# Recognition of a helix and strand edge on a G domain-containing protein

A phenylalanine projects from a helix of the G domain-containing protein from Pasteurellaceae, close to the edge of a β-strand. The surface around this ring was the target site for a 64-residue minibinder. All structures and binding outcomes described here were computed, not measured.

Target sequence: MKKVIIGFYGAANNGKTNSLNELINFFDHSKNPNNFSNKDKLECFDYNGIKLGITTDGDYKETISQNIQTLIKKKCDIIVTACRTKGETHDAINSYKKDYDIHYITCPYLYGVEGSQPNEEKLKKLYFSSAVFVKSYIDQLLK

Starting binder: QLYIKINKKNPIDYIQYRIIAANLNGYDISKFSKLFDFGRKLTKEYESGKITFDEFVKKLKEYI

Backbone model:
Amino acid sequence: MKKVIIGFYGAANNGKTNSLNELINFFDHSKNPNNFSNKDKLECFDYNGIKLGITTDGDYKETISQNIQTLIKKKCDIIVTACRTKGETHDAINSYKKDYDIHYITCPYLYGVEGSQPNEEKLKKLYFSSAVFVKSYIDQLLK
Amino acid sequence: QLYIKINKKNPIDYIQYRIIAANLNGYDISKFSKLFDFGRKLTKEYESGKITFDEFVKKLKEYI
């Protein structure tokens, strides 16, 4: 299969890190205490005969570039990285298009009207749903 | 009242919108991989001109 980079894009604080941590949890069977934190992560998994890399820190091009190179050195076939909606972080990801198919997936968010705000339960459902979507996207690439 | 910010006129985003809306309404979305696969098949039909976007939405809604 051709190698793939998926940019999971959104503005800062739209839940990119939380959504990609939910995605990591689908693959992490170790119960590592670090996987229960909101901190940014870089992880690599063996999944269905390929190497899957996931990196959650997506606000700056230098960080994205370093993390992609780390996952390439780990021989990842599919790389999922957070990024901003446009600009330099897309330029960093797009620079790999000679060797990688580049895909972008929206990080959705919830908003309210008239003072309504999402509570923690609804945010957890949003993050989980976004992770299910990205996982389904990955699974289709492997068919 | 809460709204999902995503481009509902984009086929891939519309599939994601359906999955999110189902989970927010209390449905177990862990079994929706078949919905995703069907939605991607419909996306190809839309992009090739075989169906309109309204037909894509109607068919995806009928799948559930």

In the starting model, the phenylalanine, target Phe133, was surrounded by binder Ile12, Ile15 and Gln16 from the first helix and Phe36 from the second. Nearby, the binder's first strand paired with the backbone of target Tyr109 and Tyr111. Each trial introduced substitutions into the running best, initially this starting binder, and was judged against it.

## 1. F36Q

Binder Phe36, in the second helix, lay against target Phe133, Ser136, Tyr137 and Gln140. With glutamine in its place, predicted affinity fell. Gln36 hydrogen-bonded to Ser136 but lost the rest of the patch. A polar bond was apparently poor compensation for a ring seated among aromatic neighbours.

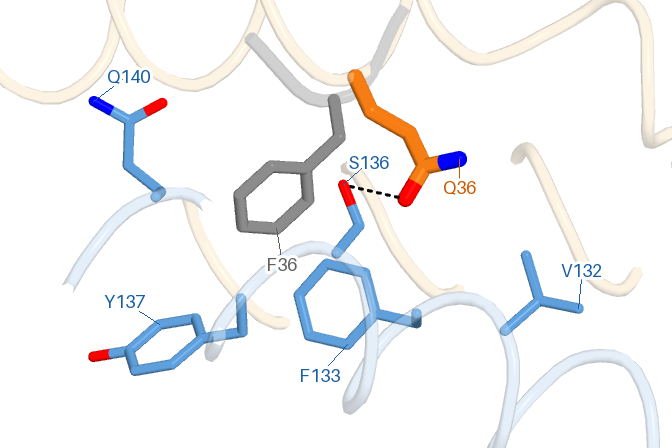
F36Q, with the old side chain in gray, the new in orange, and target residues including Phe133, Ser136 and Tyr137 in blue. Only one of the repeated predictions is pictured each time, with dashes for its possible hydrogen bonds; a bond that most other predictions lack is treated as absent in the text.

## 2. L2N/K5Y

On the binder's strand, Leu2 touched target Ser116, Gln117, Pro118 and Lys122, while Lys5 lay across target Tyr109 and Tyr111. The variant was predicted to bind worse. Tyr5 preserved the lysine's contacts, whereas Asn2 kept only Pro118 and formed a hydrogen bond to Lys122. Reduced packing at position 2 seemed the likelier cause, although neither substitution was tested alone.

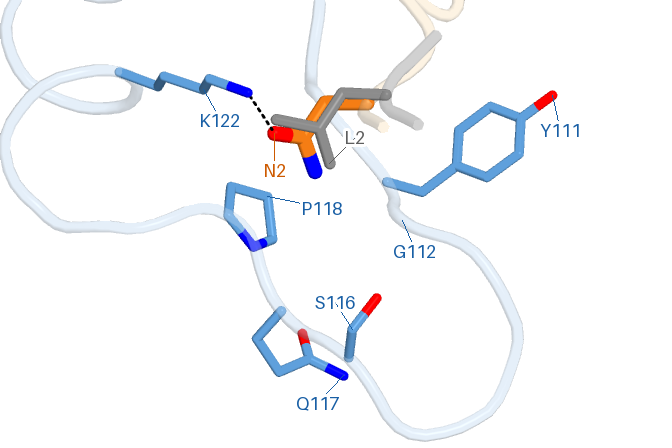
L2N beside target Ser116, Gln117, Pro118 and Lys122.

## 3. N23T/I29L

Asn23, in the binder's first helix, hydrogen-bonded to target Ser129 and the backbone of Lys125. Ile29, in the second, touched target Phe128, Ser129 and Val132. Predicted affinity fell when both were replaced. Thr23 stayed in contact but made neither bond, and Leu29 reached only Phe128. Either loss could have been responsible.

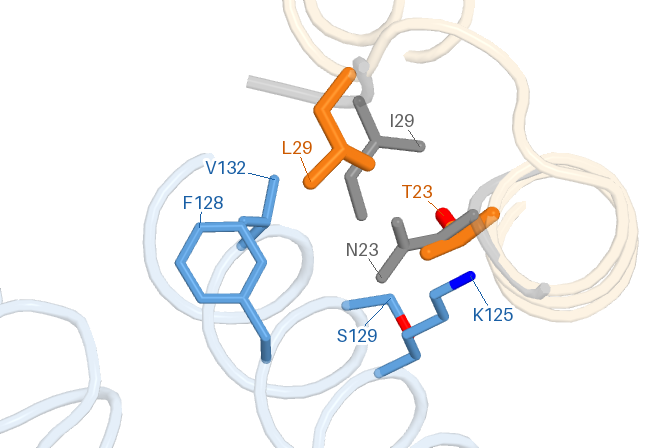
N23T/I29L with target Lys125, Phe128, Ser129 and Val132.

## 4. K5N/N23S

Binder Lys5 rested on target Tyr109 and Tyr111, and binder Asn23 bridged target Lys125 and Ser129. This pair of substitutions raised predicted affinity and was carried forward. Asn5 added a hydrogen bond to Tyr109 without disturbing the strand pairing, while Ser23 retained only the bond to the Lys125 backbone. The added bond or the smaller residue at position 23 may have helped, but their effects were not separated.

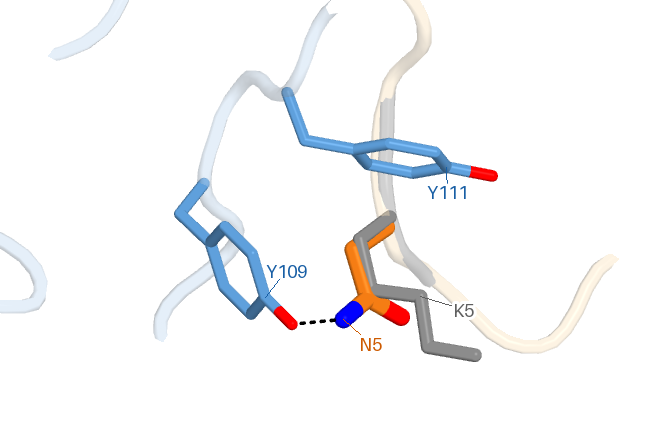
K5N next to target Tyr109 and Tyr111.

## 5. S23A/F36S

Binder Ser23 bonded to the backbone of target Lys125, and binder Phe36 covered the patch around target Phe133 and Tyr137. The double substitution was predicted to bind worse. Ala23, lacking a hydroxyl, only grazed the target, and Ser36 offered just a hydrogen bond to Ser136. Losing the ring probably mattered, as in trial 1.

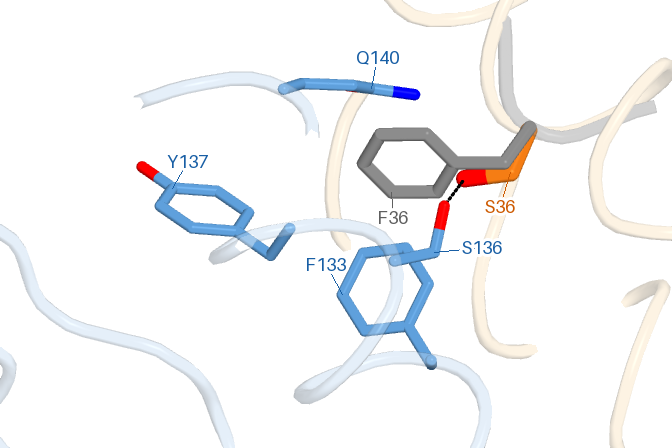
F36S with target Phe133, Ser136, Tyr137 and Gln140.

## 6. L24Q/F36L

Leu24, in the binder's first helix, sat against target Leu110 and Lys122, while binder Phe36 spanned the target helix from Phe133 to Gln140. Predicted affinity fell sharply. Gln24 bonded to the Lys122 backbone but left Leu110, Leu36 no longer reached Gln140, and binder Ile12 lost touch with Phe133. Weakening two hydrophobic patches together may explain the size of the drop.

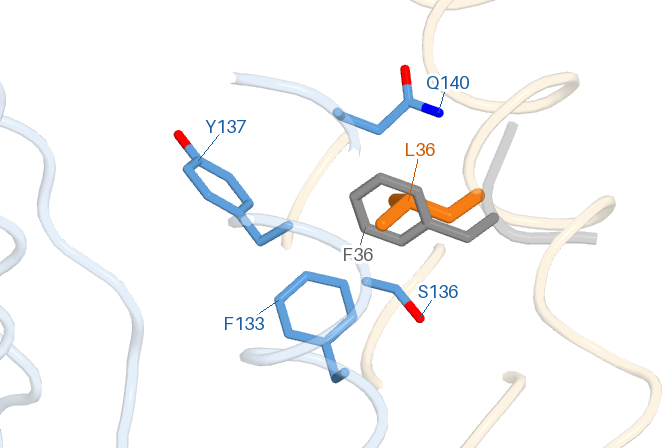
F36L facing target Phe133, Ser136, Tyr137 and Gln140.

## 7. L2I/Q16H

Binder Leu2 touched target Gln117, Pro118 and Lys122. Binder Gln16 lay between target Pro108 and Phe133 and bonded to the Thr106 backbone. The variant was predicted to bind better and became the running best. Ile2 additionally reached target Leu110 and Ser116, and the strand pairing extended to binder Gln1 and target Val113. His16 kept the glutamine's packing but exchanged the Thr106 bond for one to target Ser130. Both substitutions plausibly contributed, since β-branched residues suit strands and histidine combines a flat face with hydrogen-bonding edges.

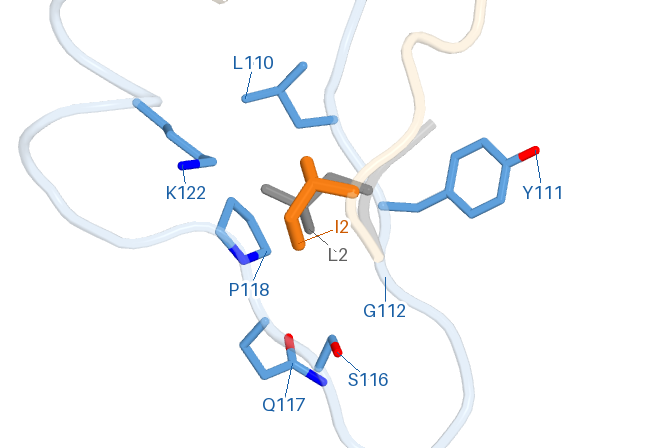
L2I among target Leu110, Ser116, Gln117, Pro118 and Lys122.

## 8. I20W

Ile20, in the binder's first helix, contacted target Pro108 and Leu126. Tryptophan here lowered predicted affinity. It kept Leu126 and traded Pro108 for Leu110, while binder Leu24 lost contact with target Lys122. The bulky indole may have crowded its neighbours.

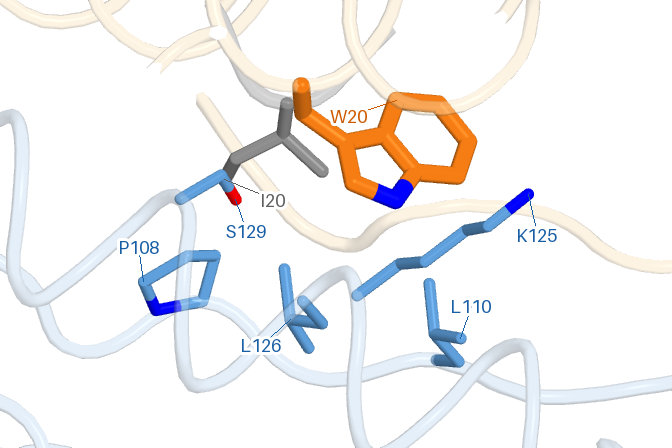
I20W near target Pro108, Leu110 and Leu126.

## 9. I20V

The same isoleucine, against target Pro108 and Leu126, was shortened by one carbon. Predicted affinity rose, and valine was retained. Val20 itself touched only Leu126, but binder His16 gained a bond to the target Thr106 backbone, and binder Leu24 and Phe32 met target Leu110 and Ser129, respectively. Together with the tryptophan result, this suggested that a smaller side chain let the surrounding interface settle.

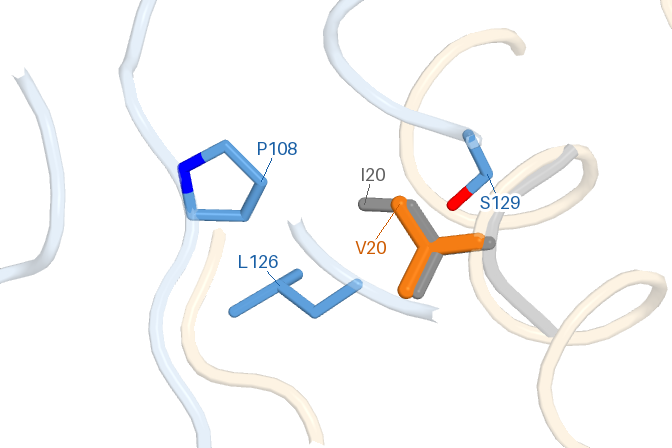
I20V near target Pro108, Leu126 and Ser129.

## 10. I2M/I19R

Binder Ile2 nestled among target Leu110, Lys122 and the loop from Ser116 to Pro118. Ile19, in the binder's first helix, touched target Ser129. The variant was predicted to bind far worse. No reliable bound arrangement emerged, so new contacts could not be assigned. A long, charged arginine may have fitted poorly against the target helix, but the loss of branching at position 2 could also have mattered.

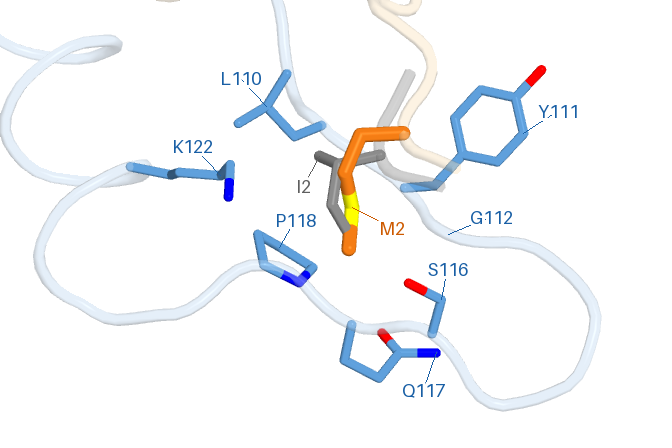
I2M with target Leu110, Ser116, Pro118 and Lys122.

## 11. N5L/H16Q

The side chain of binder Asn5 hydrogen-bonded to target Tyr109, and that of binder His16 to target Ser130 and the Thr106 backbone. Replacing both caused a large fall in predicted affinity. Leu5 kept the strand pairing without the side-chain bond, Gln16 lost Ser130, and binder Ile19 and Phe32 came away from target Ser129. The result was consistent with histidine helping to seat the helices, although leucine may have shared the blame.

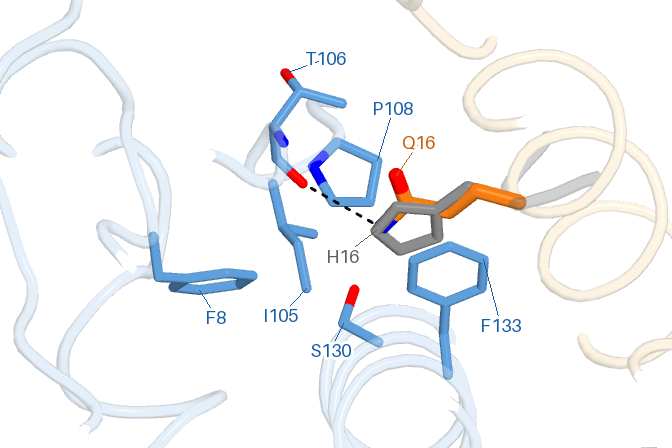
H16Q among target Thr106, Pro108, Ser130 and Phe133.

## 12. H16L/R40M

Binder His16 linked target Thr106 and Ser130, while Arg40, in the binder's second helix, bonded to target Gln140. With nonpolar residues at both positions, predicted affinity fell. Leu16 touched target Thr106, Pro108 and Phe133, and Met40 still met Gln140, but their hydrogen bonds were gone. Packing alone seemed insufficient at one or both sites.

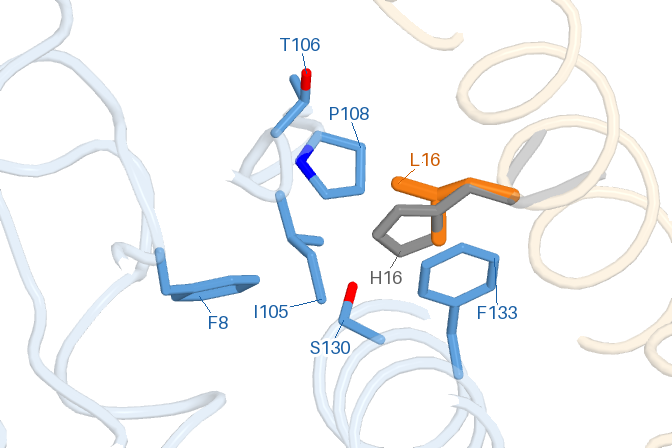
H16L with target Thr106, Pro108, Ser130 and Phe133.

## 13. I12D/R40E

Binder Ile12 leaned on target Phe133 and Tyr137, and binder Arg40 engaged target Gln140. The doubly acidic variant was predicted to bind much worse and could not be placed on the target with confidence. Burying aspartate against aromatic rings would be costly, which offered one explanation, though the charge reversal at position 40 was not excluded.

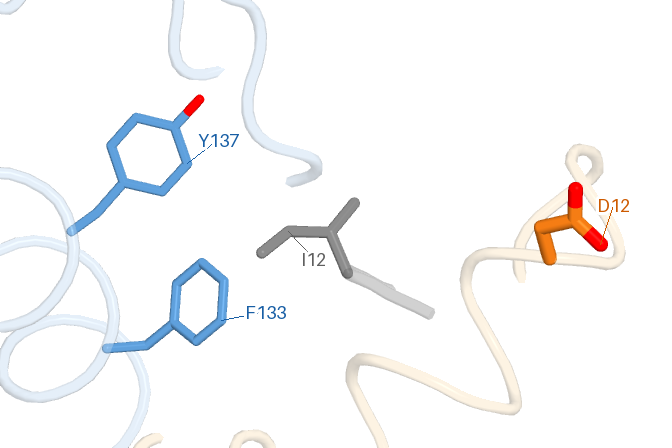
I12D, overlaid on the earlier design's pose, beside target Phe133 and Tyr137.

## 14. Y3K/N5Y

On the binder's strand, Tyr3 touched target Tyr111 and Val113, and Asn5 touched target Tyr109 and Tyr111. Predicted affinity was essentially unchanged, and the running best stood. Lys3 and Tyr5 kept the same packing partners and backbone bonds, although the side-chain bond to Tyr109 disappeared. Recognition here appeared to rest largely on the backbone.

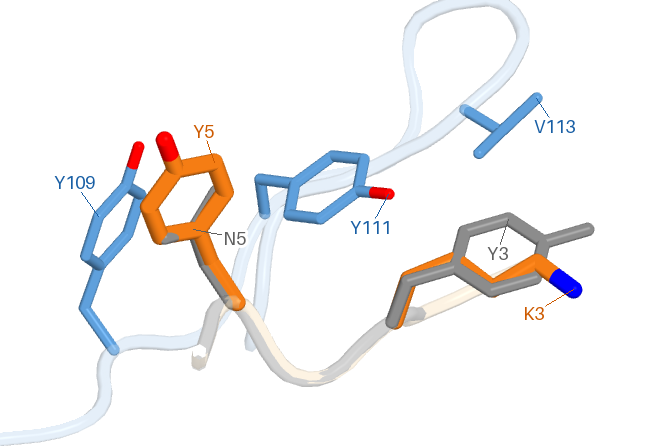
Y3K/N5Y along target Tyr109, Tyr111 and Val113.

## 15. I19S/F32A

Binder Ile19 touched target Ser129, and Phe32, in the binder's second helix, covered target Phe128, Ser129 and Val132. Predicted affinity fell steeply when both were shortened. Ser19 only brushed the target, Ala32 made no lasting contact, and binder Phe36 lost target Tyr137 and Gln140. The two larger residues had probably filled the space against the target helix and supported neighbouring contacts.

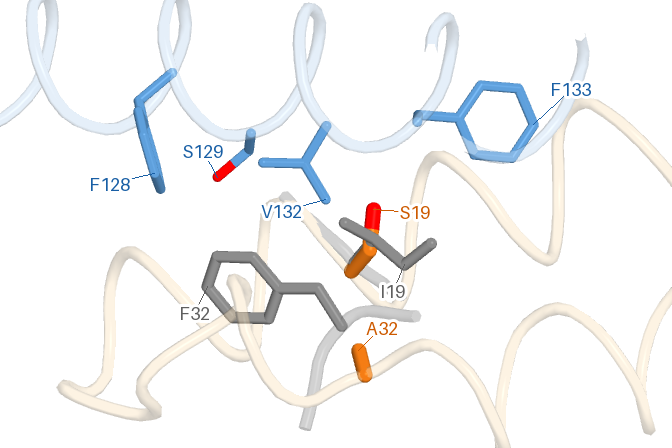
I19S/F32A opposite target Phe128, Ser129, Val132 and Phe133.

## 16. I15G/H16K

Binder Ile15 and His16 both touched target Phe133, with the histidine also bonding to target Thr106 and Ser130. The variant was predicted to bind far worse, and its position on the target was too uncertain to define contacts. Glycine may have removed packing and loosened the helix, while lysine may have brought a charge into a confined space.

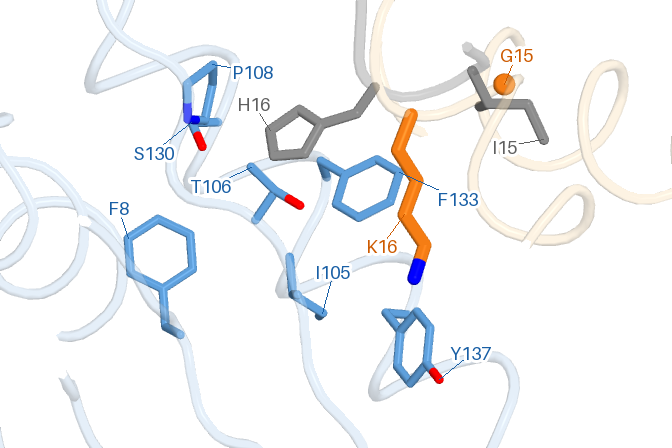
I15G/H16K, overlaid on the earlier design's pose, with target Thr106, Pro108, Ser130 and Phe133.

## 17. N5A/I12V

Binder Asn5 bonded to target Tyr109, and binder Ile12 rested on target Phe133 and Tyr137. Predicted affinity held about level, and the substitutions were not kept. Ala5 preserved the strand pairing, while Val12 only skimmed the two rings. Neither the asparagine's side-chain bond nor the isoleucine's full reach seemed essential.

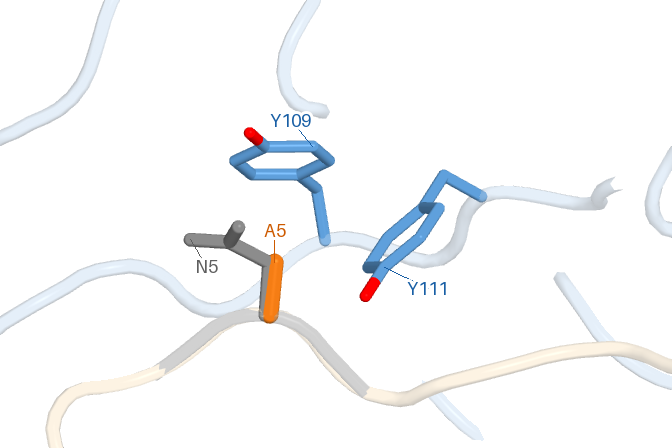
N5A next to target Tyr109 and Tyr111.

## 18. F36Y

A hydroxyl was added to binder Phe36, which contacted target Phe133, Ser136, Tyr137 and Gln140. The variant was predicted to bind about equally well, leaving the running best in place. Tyr36 kept all those partners except Gln140, although binder Ile12 lost its contacts with Phe133 and Tyr137. Retaining an aromatic ring apparently preserved what mattered most at this position.

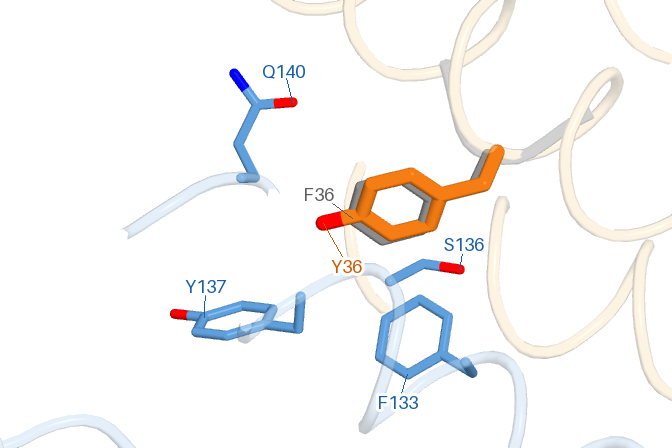
F36Y against target Phe133, Ser136, Tyr137 and Gln140.

## The final design and what the predictions favored

The best design overall came from trial 9 and carried L2I/K5N/Q16H/I20V/N23S. It was predicted to bind far better than the starting binder, with a confidently modelled interface.

Final binder: QIYININKKNPIDYIHYRIVAASLNGYDISKFSKLFDFGRKLTKEYESGKITFDEFVKKLKEYI

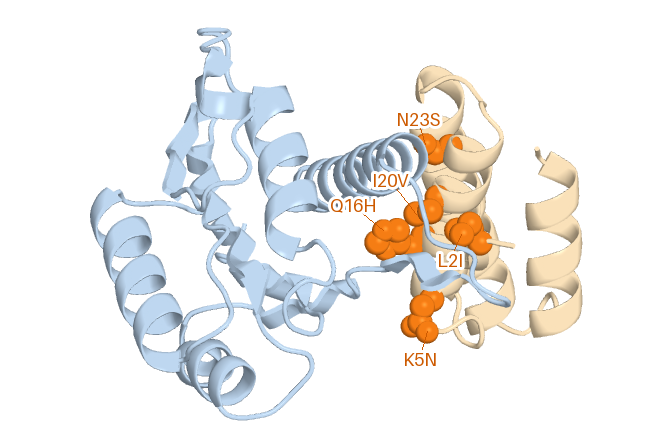
The final complex, with the target in pale blue, the binder in pale orange and side chains that differ from the start as orange spheres.

The predictions favored a hydrophobic cover over the target helix bearing Phe133. Binder position 36 was best served by an aromatic ring, either phenylalanine or tyrosine. Nonpolar residues at 12, 15, 19 and 32 completed the cover, with Leu24 and Ile29 alongside, although the evidence for these came from paired substitutions. Position 20, facing target Leu126, preferred compact valine to isoleucine or tryptophan.

Along the target's strand edge, the models favored continuous backbone pairing, with binder Ile2 tucked between target Leu110 and the Pro118 loop. Binder positions 3 and 5 accepted quite different side chains. The favored polar contacts, also inferred from paired substitutions, joined binder His16 to target Thr106 and Ser130, binder Ser23 to the target Lys125 backbone, and binder Arg40 to target Gln140.

The predictions argued against placing charged or very small residues in the hydrophobic cover, adding bulk at position 20, replacing His16, and giving up broad packing for an isolated hydrogen bond.